# Mutating a nanobody against a cupin barrel protein

The target is Cupin 2, conserved barrel domain protein, from the Terrabacteria group.

Target sequence: MDASIDWSDLPVHAPITGITGQVRLGAELSAALFRLSPGAVVPRHHHVNEEFGQVLEGSLELEVDAEVSRLAVGDSFLIPGNVPHAAVAGADGCLLLECYAPPRNPFLPAEPGASS

Starting nanobody, numbered sequentially along the chain: DVQLVESGGGLVNPGGSLRLSCAASGRTFSKYAFGWFRQAPGKEREFVVAITAFGTTIDAVSLEGRFTISRDNAKNTVYLQINSLRPEDTAVYYCASISGRRLGAILEESGYDYWGQGTLVTVSS

The predicted pose of the binder on its target:
Amino acid sequence: MDASIDWSDLPVHAPITGITGQVRLGAELSAALFRLSPGAVVPRHHHVNEEFGQVLEGSLELEVDAEVSRLAVGDSFLIPGNVPHAAVAGADGCLLLECYAPPRNPFLPAEPGASS
Amino acid sequence: DVQLVESGGGLVNPGGSLRLSCAASGRTFSKYAFGWFRQAPGKEREFVVAITAFGTTIDAVSLEGRFTISRDNAKNTVYLQINSLRPEDTAVYYCASISGRRLGAILEESGYDYWGQGTLVTVSS
């Protein structure tokens, strides 16, 4: 078993205009790498999975429940399960690492919610 | 509550440029995101561009970057710069506002709470 992840070896998904990513599923958590083009919008949604995220490149405006924060490279966030969230990538786009527990494949069609 | 009044519409030649203004009144302009929508005759109203409370811009991909939104918080005004105008850009243009805390709805007409009356842009040859 190879514990390292080479993201370039994983299938690239394009679930939403301006957003691509890869995912690695583990037994207790999953990790996903998202590349968001400038101004790309992640619609408001929620899921049972607790979500950790960290901005690796660019910037992100993150809506969690009723609060919006601007995140830069190195900034992280933790969203409890079932809390609605949305995001907009900044002017230089955003490379975003996310982890979910329990494991979630964010690219499957059975999404937990929709933007409103 | 926010009141929005668009201005700057009119008749323009193809290939020309036009700047629309949206004067906003009411409390806390800086806490709102704003969008421009347009409705051509016989068509449904469609998203054009938006700007977040932090100033990030969001464009409709199909409009090829010809539409630029900006905001001036000191003047409580939102602008729409339209370049390389085409006859199909003929429409009533609407300014709308949504709470800056509702990023997830910024692309959706139904997410916007306050609307202006619209300003007509006509592109002729």

All structures and binding outcomes here are computed predictions, with no measurements behind them.

## Round 1: T56I

Problem: Determine whether the T56I variant retains, exceeds, or falls short of the predicted binding of its parent, the best design so far.

Solution: It falls far short. In CDR2, binder T56 hydrogen-bonds to target E61 and rests against target V88 and G90. With I56, no reliable complex is modelled. Isoleucine is bulkier and lacks a hydroxyl, which suggests that the hydrogen bond, the small size, or both matter.

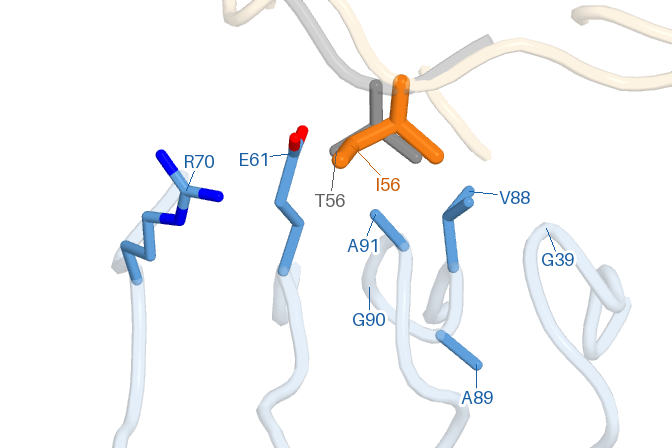
T56I, with the old side chain gray, the new one orange, and target residues including E61, V88 and G90 blue. Only one of the repeated predictions is pictured each time, with dashes for its possible hydrogen bonds; some don't hold up in repeat predictions, and the text doesn't count them.

## Round 2: I58V, I106L and L107Q

Problem: Do I58V, I106L and L107Q render the binder less effective at binding the target?

Solution: No; it is predicted to be about equally effective. Binder I58 touches target G39, V41 and V88, whereas the shorter V58 keeps only V41. Binder Q107 still meets V41, and position 106 trades a faint contact with V41 for one with V88. Binder G104 loses its backbone hydrogen bond to target E63. The contacts do not explain why these losses cost so little. The parent stays.

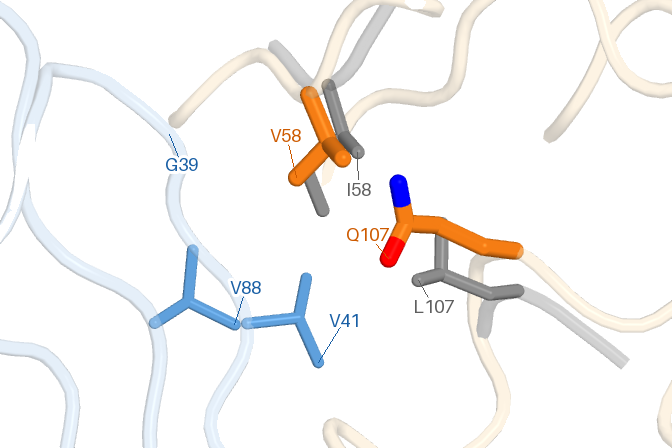
I58V and L107Q beside target G39, V41 and V88.

## Round 3: T57A

Problem: Could T57A give the binder a tighter hold on the target?

Solution: Yes, a tighter hold is predicted. Binder position 57 only grazes target G39, before and after, so direct contacts do not explain the gain. Alanine may help CDR2 adopt a suitable shape. T57A is carried forward.

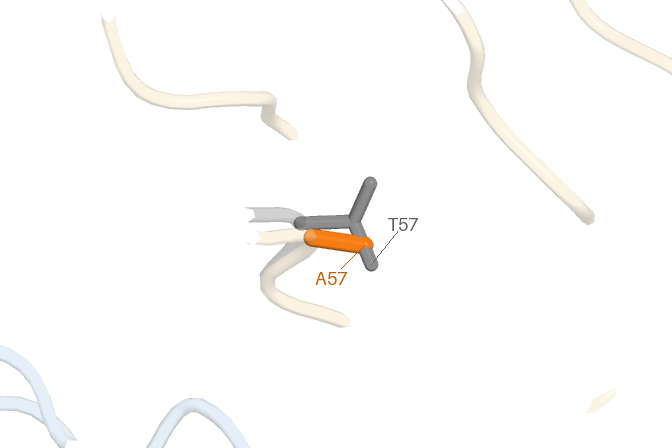
T57A, with no target residue close enough to draw.

## Round 4: F54S

Problem: True or false: F54S makes the nanobody a weaker binder of the target.

Solution: True, it is predicted to become weaker. Binder F54 lies across target E61, V68 and R70. Serine hydrogen-bonds to E61 and still reaches R70, but loses V68. The new polar contact apparently cannot replace the broad packing of an aromatic ring, and the parent keeps F54.

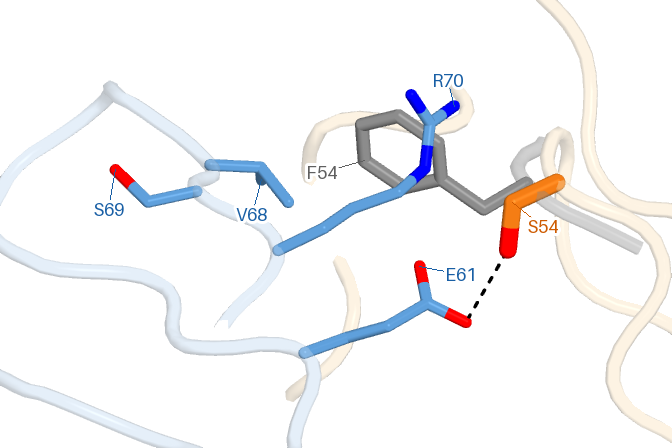
F54S beside target E61, V68, S69 and R70.

## Round 5: I58K

Problem: Determine whether the I58K variant retains, exceeds, or falls short of the parent's binding.

Solution: Its predicted binding falls far short. Binder I58 covers a nonpolar patch formed by target G39, V41 and V88, and the lysine variant finds no dependable placement. Burying a charge on that patch is probably costly. I58 stays.

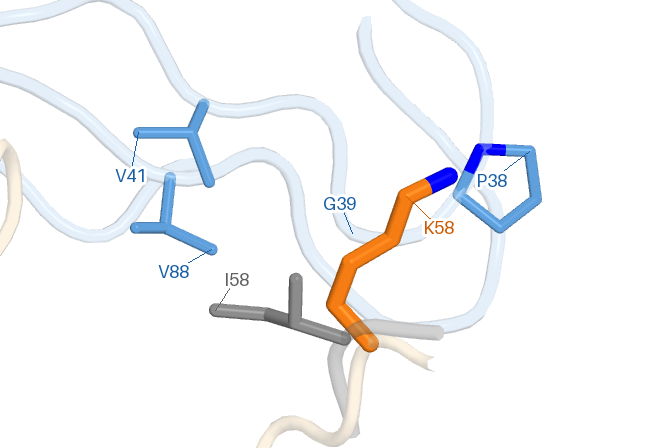
I58K near target P38, G39, V41 and V88.

## Round 6: F54E

Problem: Does F54E render the binder less effective at binding the target?

Solution: Yes, far less effective in the prediction. The ring that covers target E61, V68 and R70 is gone, and no convincing complex emerges. Glutamate could in principle pair with R70, but repulsion from E61 may dominate, which would explain why it fares worse than neutral serine. The mutation is dropped.

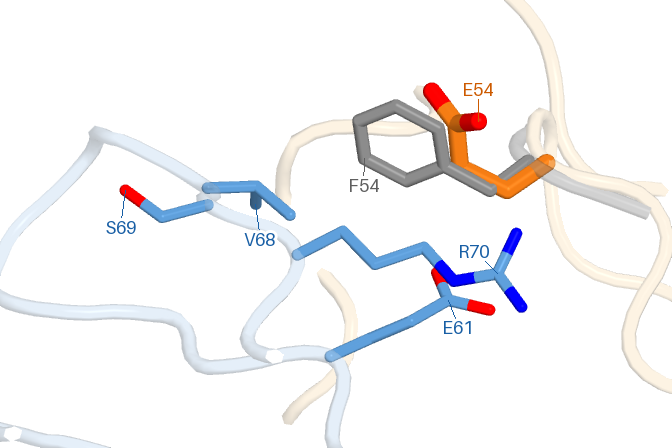
F54E beside target E61, V68, S69 and R70.

## Round 7: T52K, F54D and I58Y

Problem: Could T52K, F54D and I58Y together tighten the hold on the target?

Solution: No, the predicted hold is far looser, and the binder's placement becomes uncertain. Binder T52 loses the hydroxyl suited to its hydrogen bond with target E61, an acid replaces the F54 ring, and a bulky tyrosine replaces I58 at the target's V41 patch. Any of these could contribute, and none is kept.

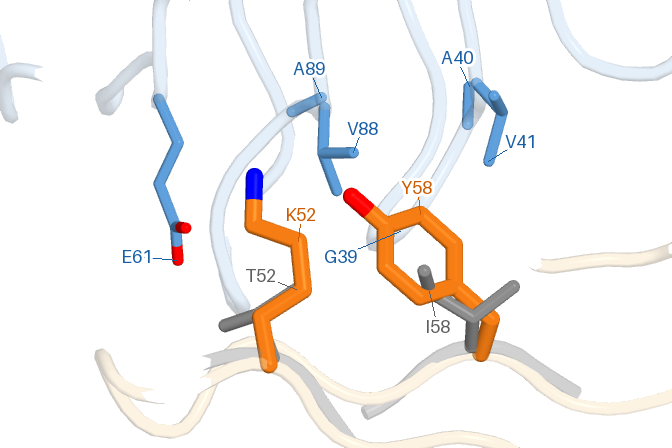
I58Y and T52K, laid onto the parent's pose, near target G39, V41, E61 and V88.

## Round 8: S99D

Problem: True or false: S99D makes the nanobody a weaker binder.

Solution: False, it is predicted to become stronger. Neither serine nor aspartate at this CDR3 position makes lasting contact with the target. However, binder R101 regains packing against target V68, a contact seen in the starting design but missing from the parent. The effect may therefore be indirect, through the shape of the loop. S99D joins T57A in the new parent.

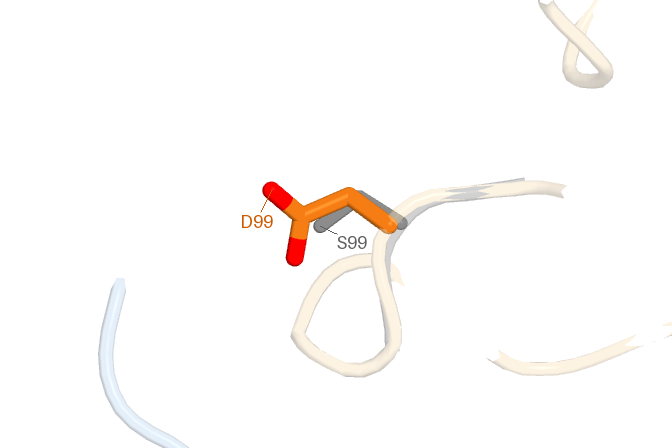
S99D, with no target residue near enough to appear.

## Round 9: F54H, T56D and I58P

Problem: Determine whether the variant with F54H, T56D and I58P retains, exceeds, or falls short of the parent's binding.

Solution: It is predicted to fall far short. Binder D56 puts a negative charge beside target E61, where T56 offers a hydrogen bond. Binder H54 keeps target E61 and R70 but loses V68, and binder P58 reaches only target V41. Repulsion and reduced packing plausibly outweigh a new contact between binder T52 and target V88, though the mutations cannot be judged separately. The parent stands.

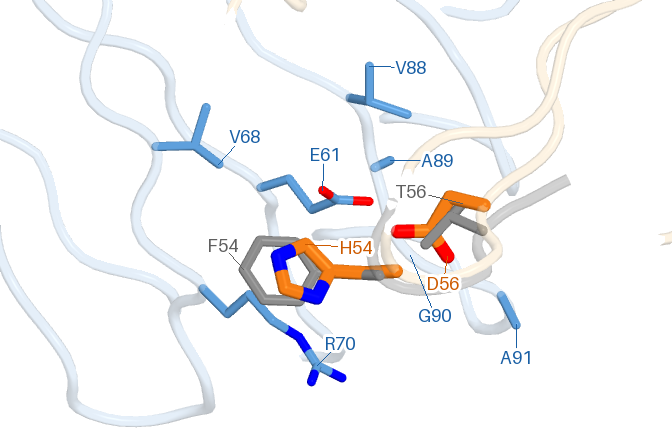
T56D and F54H among target E61, V68, R70, V88 and G90.

## Round 10: S110D

Problem: Does S110D render the binder less effective?

Solution: No; its computed binding is about the same. Position 110 in CDR3 makes no persistent target contact with either side chain, which fits the neutral result. The parent is unchanged.

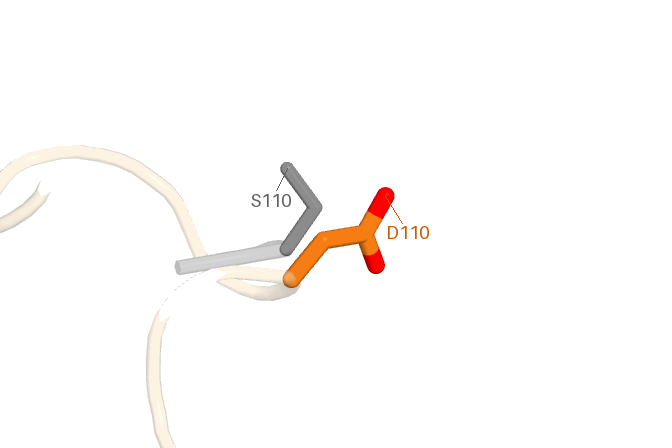
S110D, with no target residue within drawing range.

## Round 11: F54K, A57S and I58L

Problem: Could F54K, A57S and I58L give the binder a tighter hold?

Solution: No, a far looser hold is predicted, with no trustworthy bound arrangement. Lysine might seem a partner for target E61, but it replaces the binder's ring next to the positive target R70. I58L reshapes the side chain facing target V41 and V88, while A57S alters a residue that only skims target G39. Losing F54 is a reasonable suspect, although this round does not isolate it. All three are discarded.

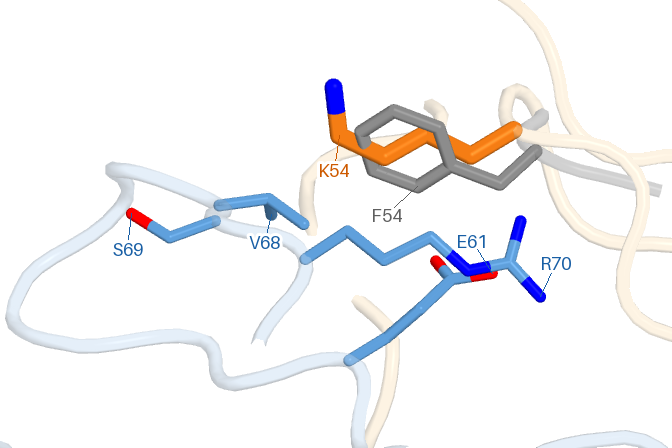
F54K beside target E61, V68, S69 and R70.

## Round 12: I106L

Problem: True or false: I106L weakens binding to the target.

Solution: True, modelled binding becomes weaker. The glancing contact of this CDR3 residue shifts from target V41 to V88, and binder L103 gains packing against target L62. These changes do not explain the decline. Isoleucine's branching near the backbone may suit this parent's loop, but the same mutation was tolerated in the round 2 combination, so context seems to matter. I106 stays.

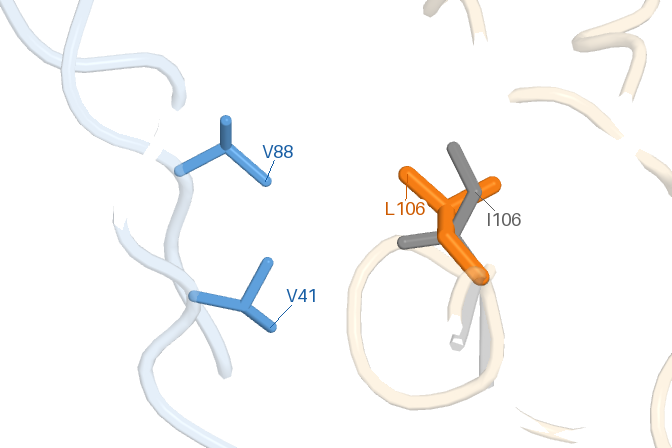
I106L near target V41 and V88.

## Round 13: F54Y, R101K and G104F

Problem: Determine whether the variant with F54Y, R101K and G104F retains, exceeds, or falls short of the parent's binding.

Solution: It falls far short in the prediction, and no reliable binding mode is found. F54Y and R101K conserve the general chemistry of two binder residues that touch target V68. G104F is more drastic, adding a large ring where the binder's backbone hydrogen-bonds to target E63. Crowding or loop distortion there is plausible but untested on its own. The parent is retained.

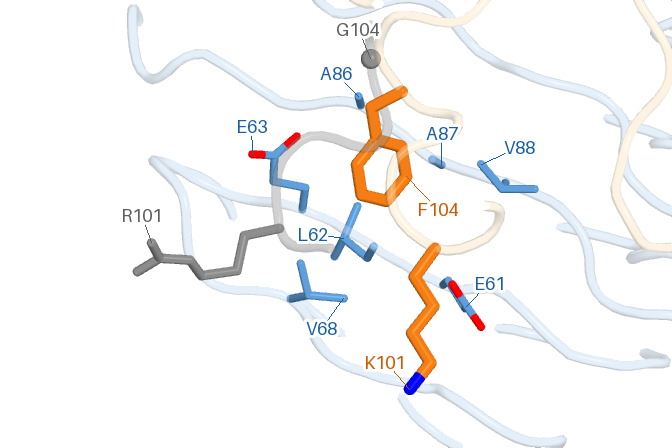
G104F and R101K near target E61, E63, V68 and V88.

## Round 14: T52N, L103H and L107A

Problem: Do T52N, L103H and L107A render the binder less effective?

Solution: Yes, it is predicted to be far less effective, with no settled position on the target. In the parent, binder L103 nestles among target E61, E63, V68 and V88 and hydrogen-bonds to E63 through its backbone. A flat, polar histidine may fit poorly there. The other mutations alter a hydrogen-bond partner of target E61 and shorten the side chain on target V41, so the damage may be shared. None is carried forward.

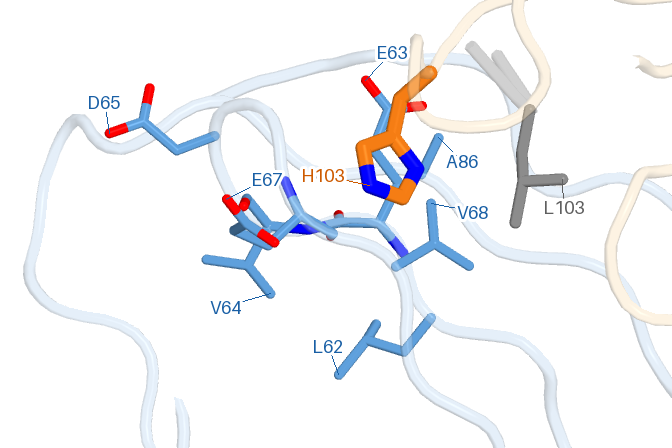
L103H, laid onto the parent's pose, near target L62, E63, V68 and A86.

## Round 15: L107A

Problem: Could L107A alone give the binder a tighter hold?

Solution: No, the expected hold is looser. Binder L107 leans on target V41, while alanine makes no lasting contact, so the hydrophobic reach of leucine appears useful. The decline is smaller than in round 14, suggesting that T52N, L103H or both added harm there. L107 stays.

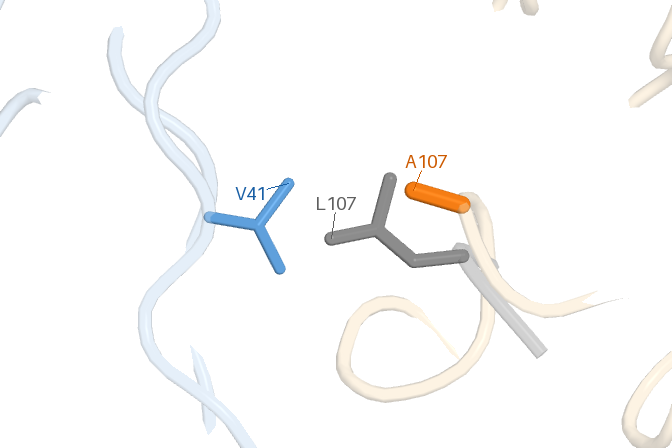
L107A beside target V41.

## Round 16: R101S

Problem: True or false: R101S makes the nanobody a weaker binder.

Solution: False; its predicted binding barely shifts. Serine preserves the contact with target V68, and binder L103 picks up target L62. R101 forms a salt bridge with target E67 in the starting design, but the parent already lacks it, which may be why the charge is dispensable. With no gain, the parent keeps R101.

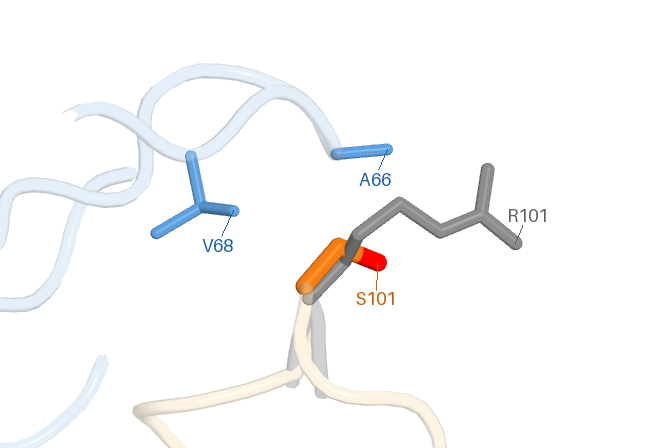
R101S near target A66 and V68.

## Round 17: A53I, I58V and S110D

Problem: Determine whether the variant with A53I, I58V and S110D retains, exceeds, or falls short of the parent's binding.

Solution: It exceeds it in the prediction. Binder I53 brushes target V68, where alanine makes no regular contact. Binder V58 keeps target G39 and V41 but gives up V88, binder D110 stays out of the interface, and binder L103 gains target L62. S110D was neutral alone and I58V belonged to a neutral combination, making A53I a tempting explanation, but no variant isolates it. All three are carried forward.

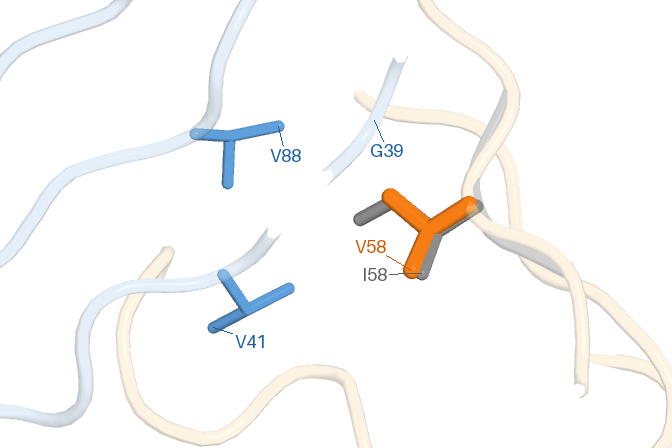
I58V beside target G39, V41 and V88.

## The resulting design

The round 17 variant is the best overall. It carries A53I, T57A, I58V, S99D and S110D, and is predicted to bind far better than the starting nanobody. Its confidently modelled interface also includes a contact between binder framework residue V61 and target T17.

Final sequence: DVQLVESGGGLVNPGGSLRLSCAASGRTFSKYAFGWFRQAPGKEREFVVAITIFGTAVDAVSLEGRFTISRDNAKNTVYLQINSLRPEDTAVYYCASIDGRRLGAILEEDGYDYWGQGTLVTVSS

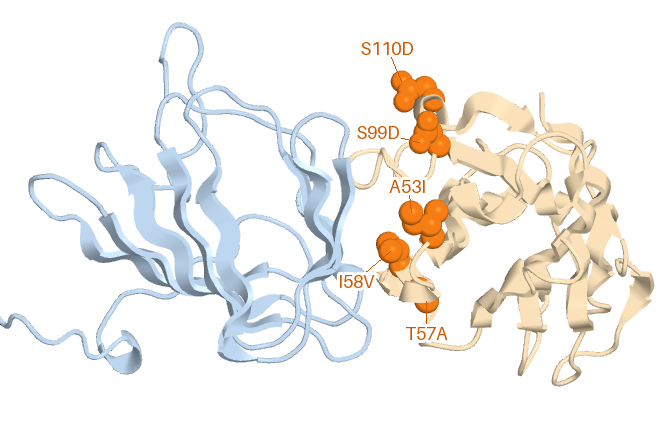
The whole final complex, with the target pale blue, the binder pale orange, and side chains that differ from the start as orange spheres.

## What this target wants from a binder

The predictions favor a binder that covers the target's exposed strands with nonpolar side chains while offering hydrogen bonds to two glutamates. In CDR2, that means small hydroxyl-bearing residues, T52 and T56, for target E61, and the F54 ring across target E61, V68, S69 and R70. Binder position 58 suits isoleucine or valine against target G39 and V41.

In CDR3, the favored arrangement has L103 packed against target V68 and V88, the backbones of L103 and G104 bonded to target E63, and L107 reaching target V41. Support for binder T52, L103 and G104 comes from their contacts and from combined mutations, so it is less direct. Binder position 101 accepts either arginine or serine.

On the binder, the predictions disfavor acidic residues facing target E61, lysine at 58, isoleucine at 56, and shrinking F54 or L107. Even the conservative I106L can cost predicted binding. The computed gains come from rounds that largely preserve the central contacts and change residues beside or outside the interface, as T57A and S99D do.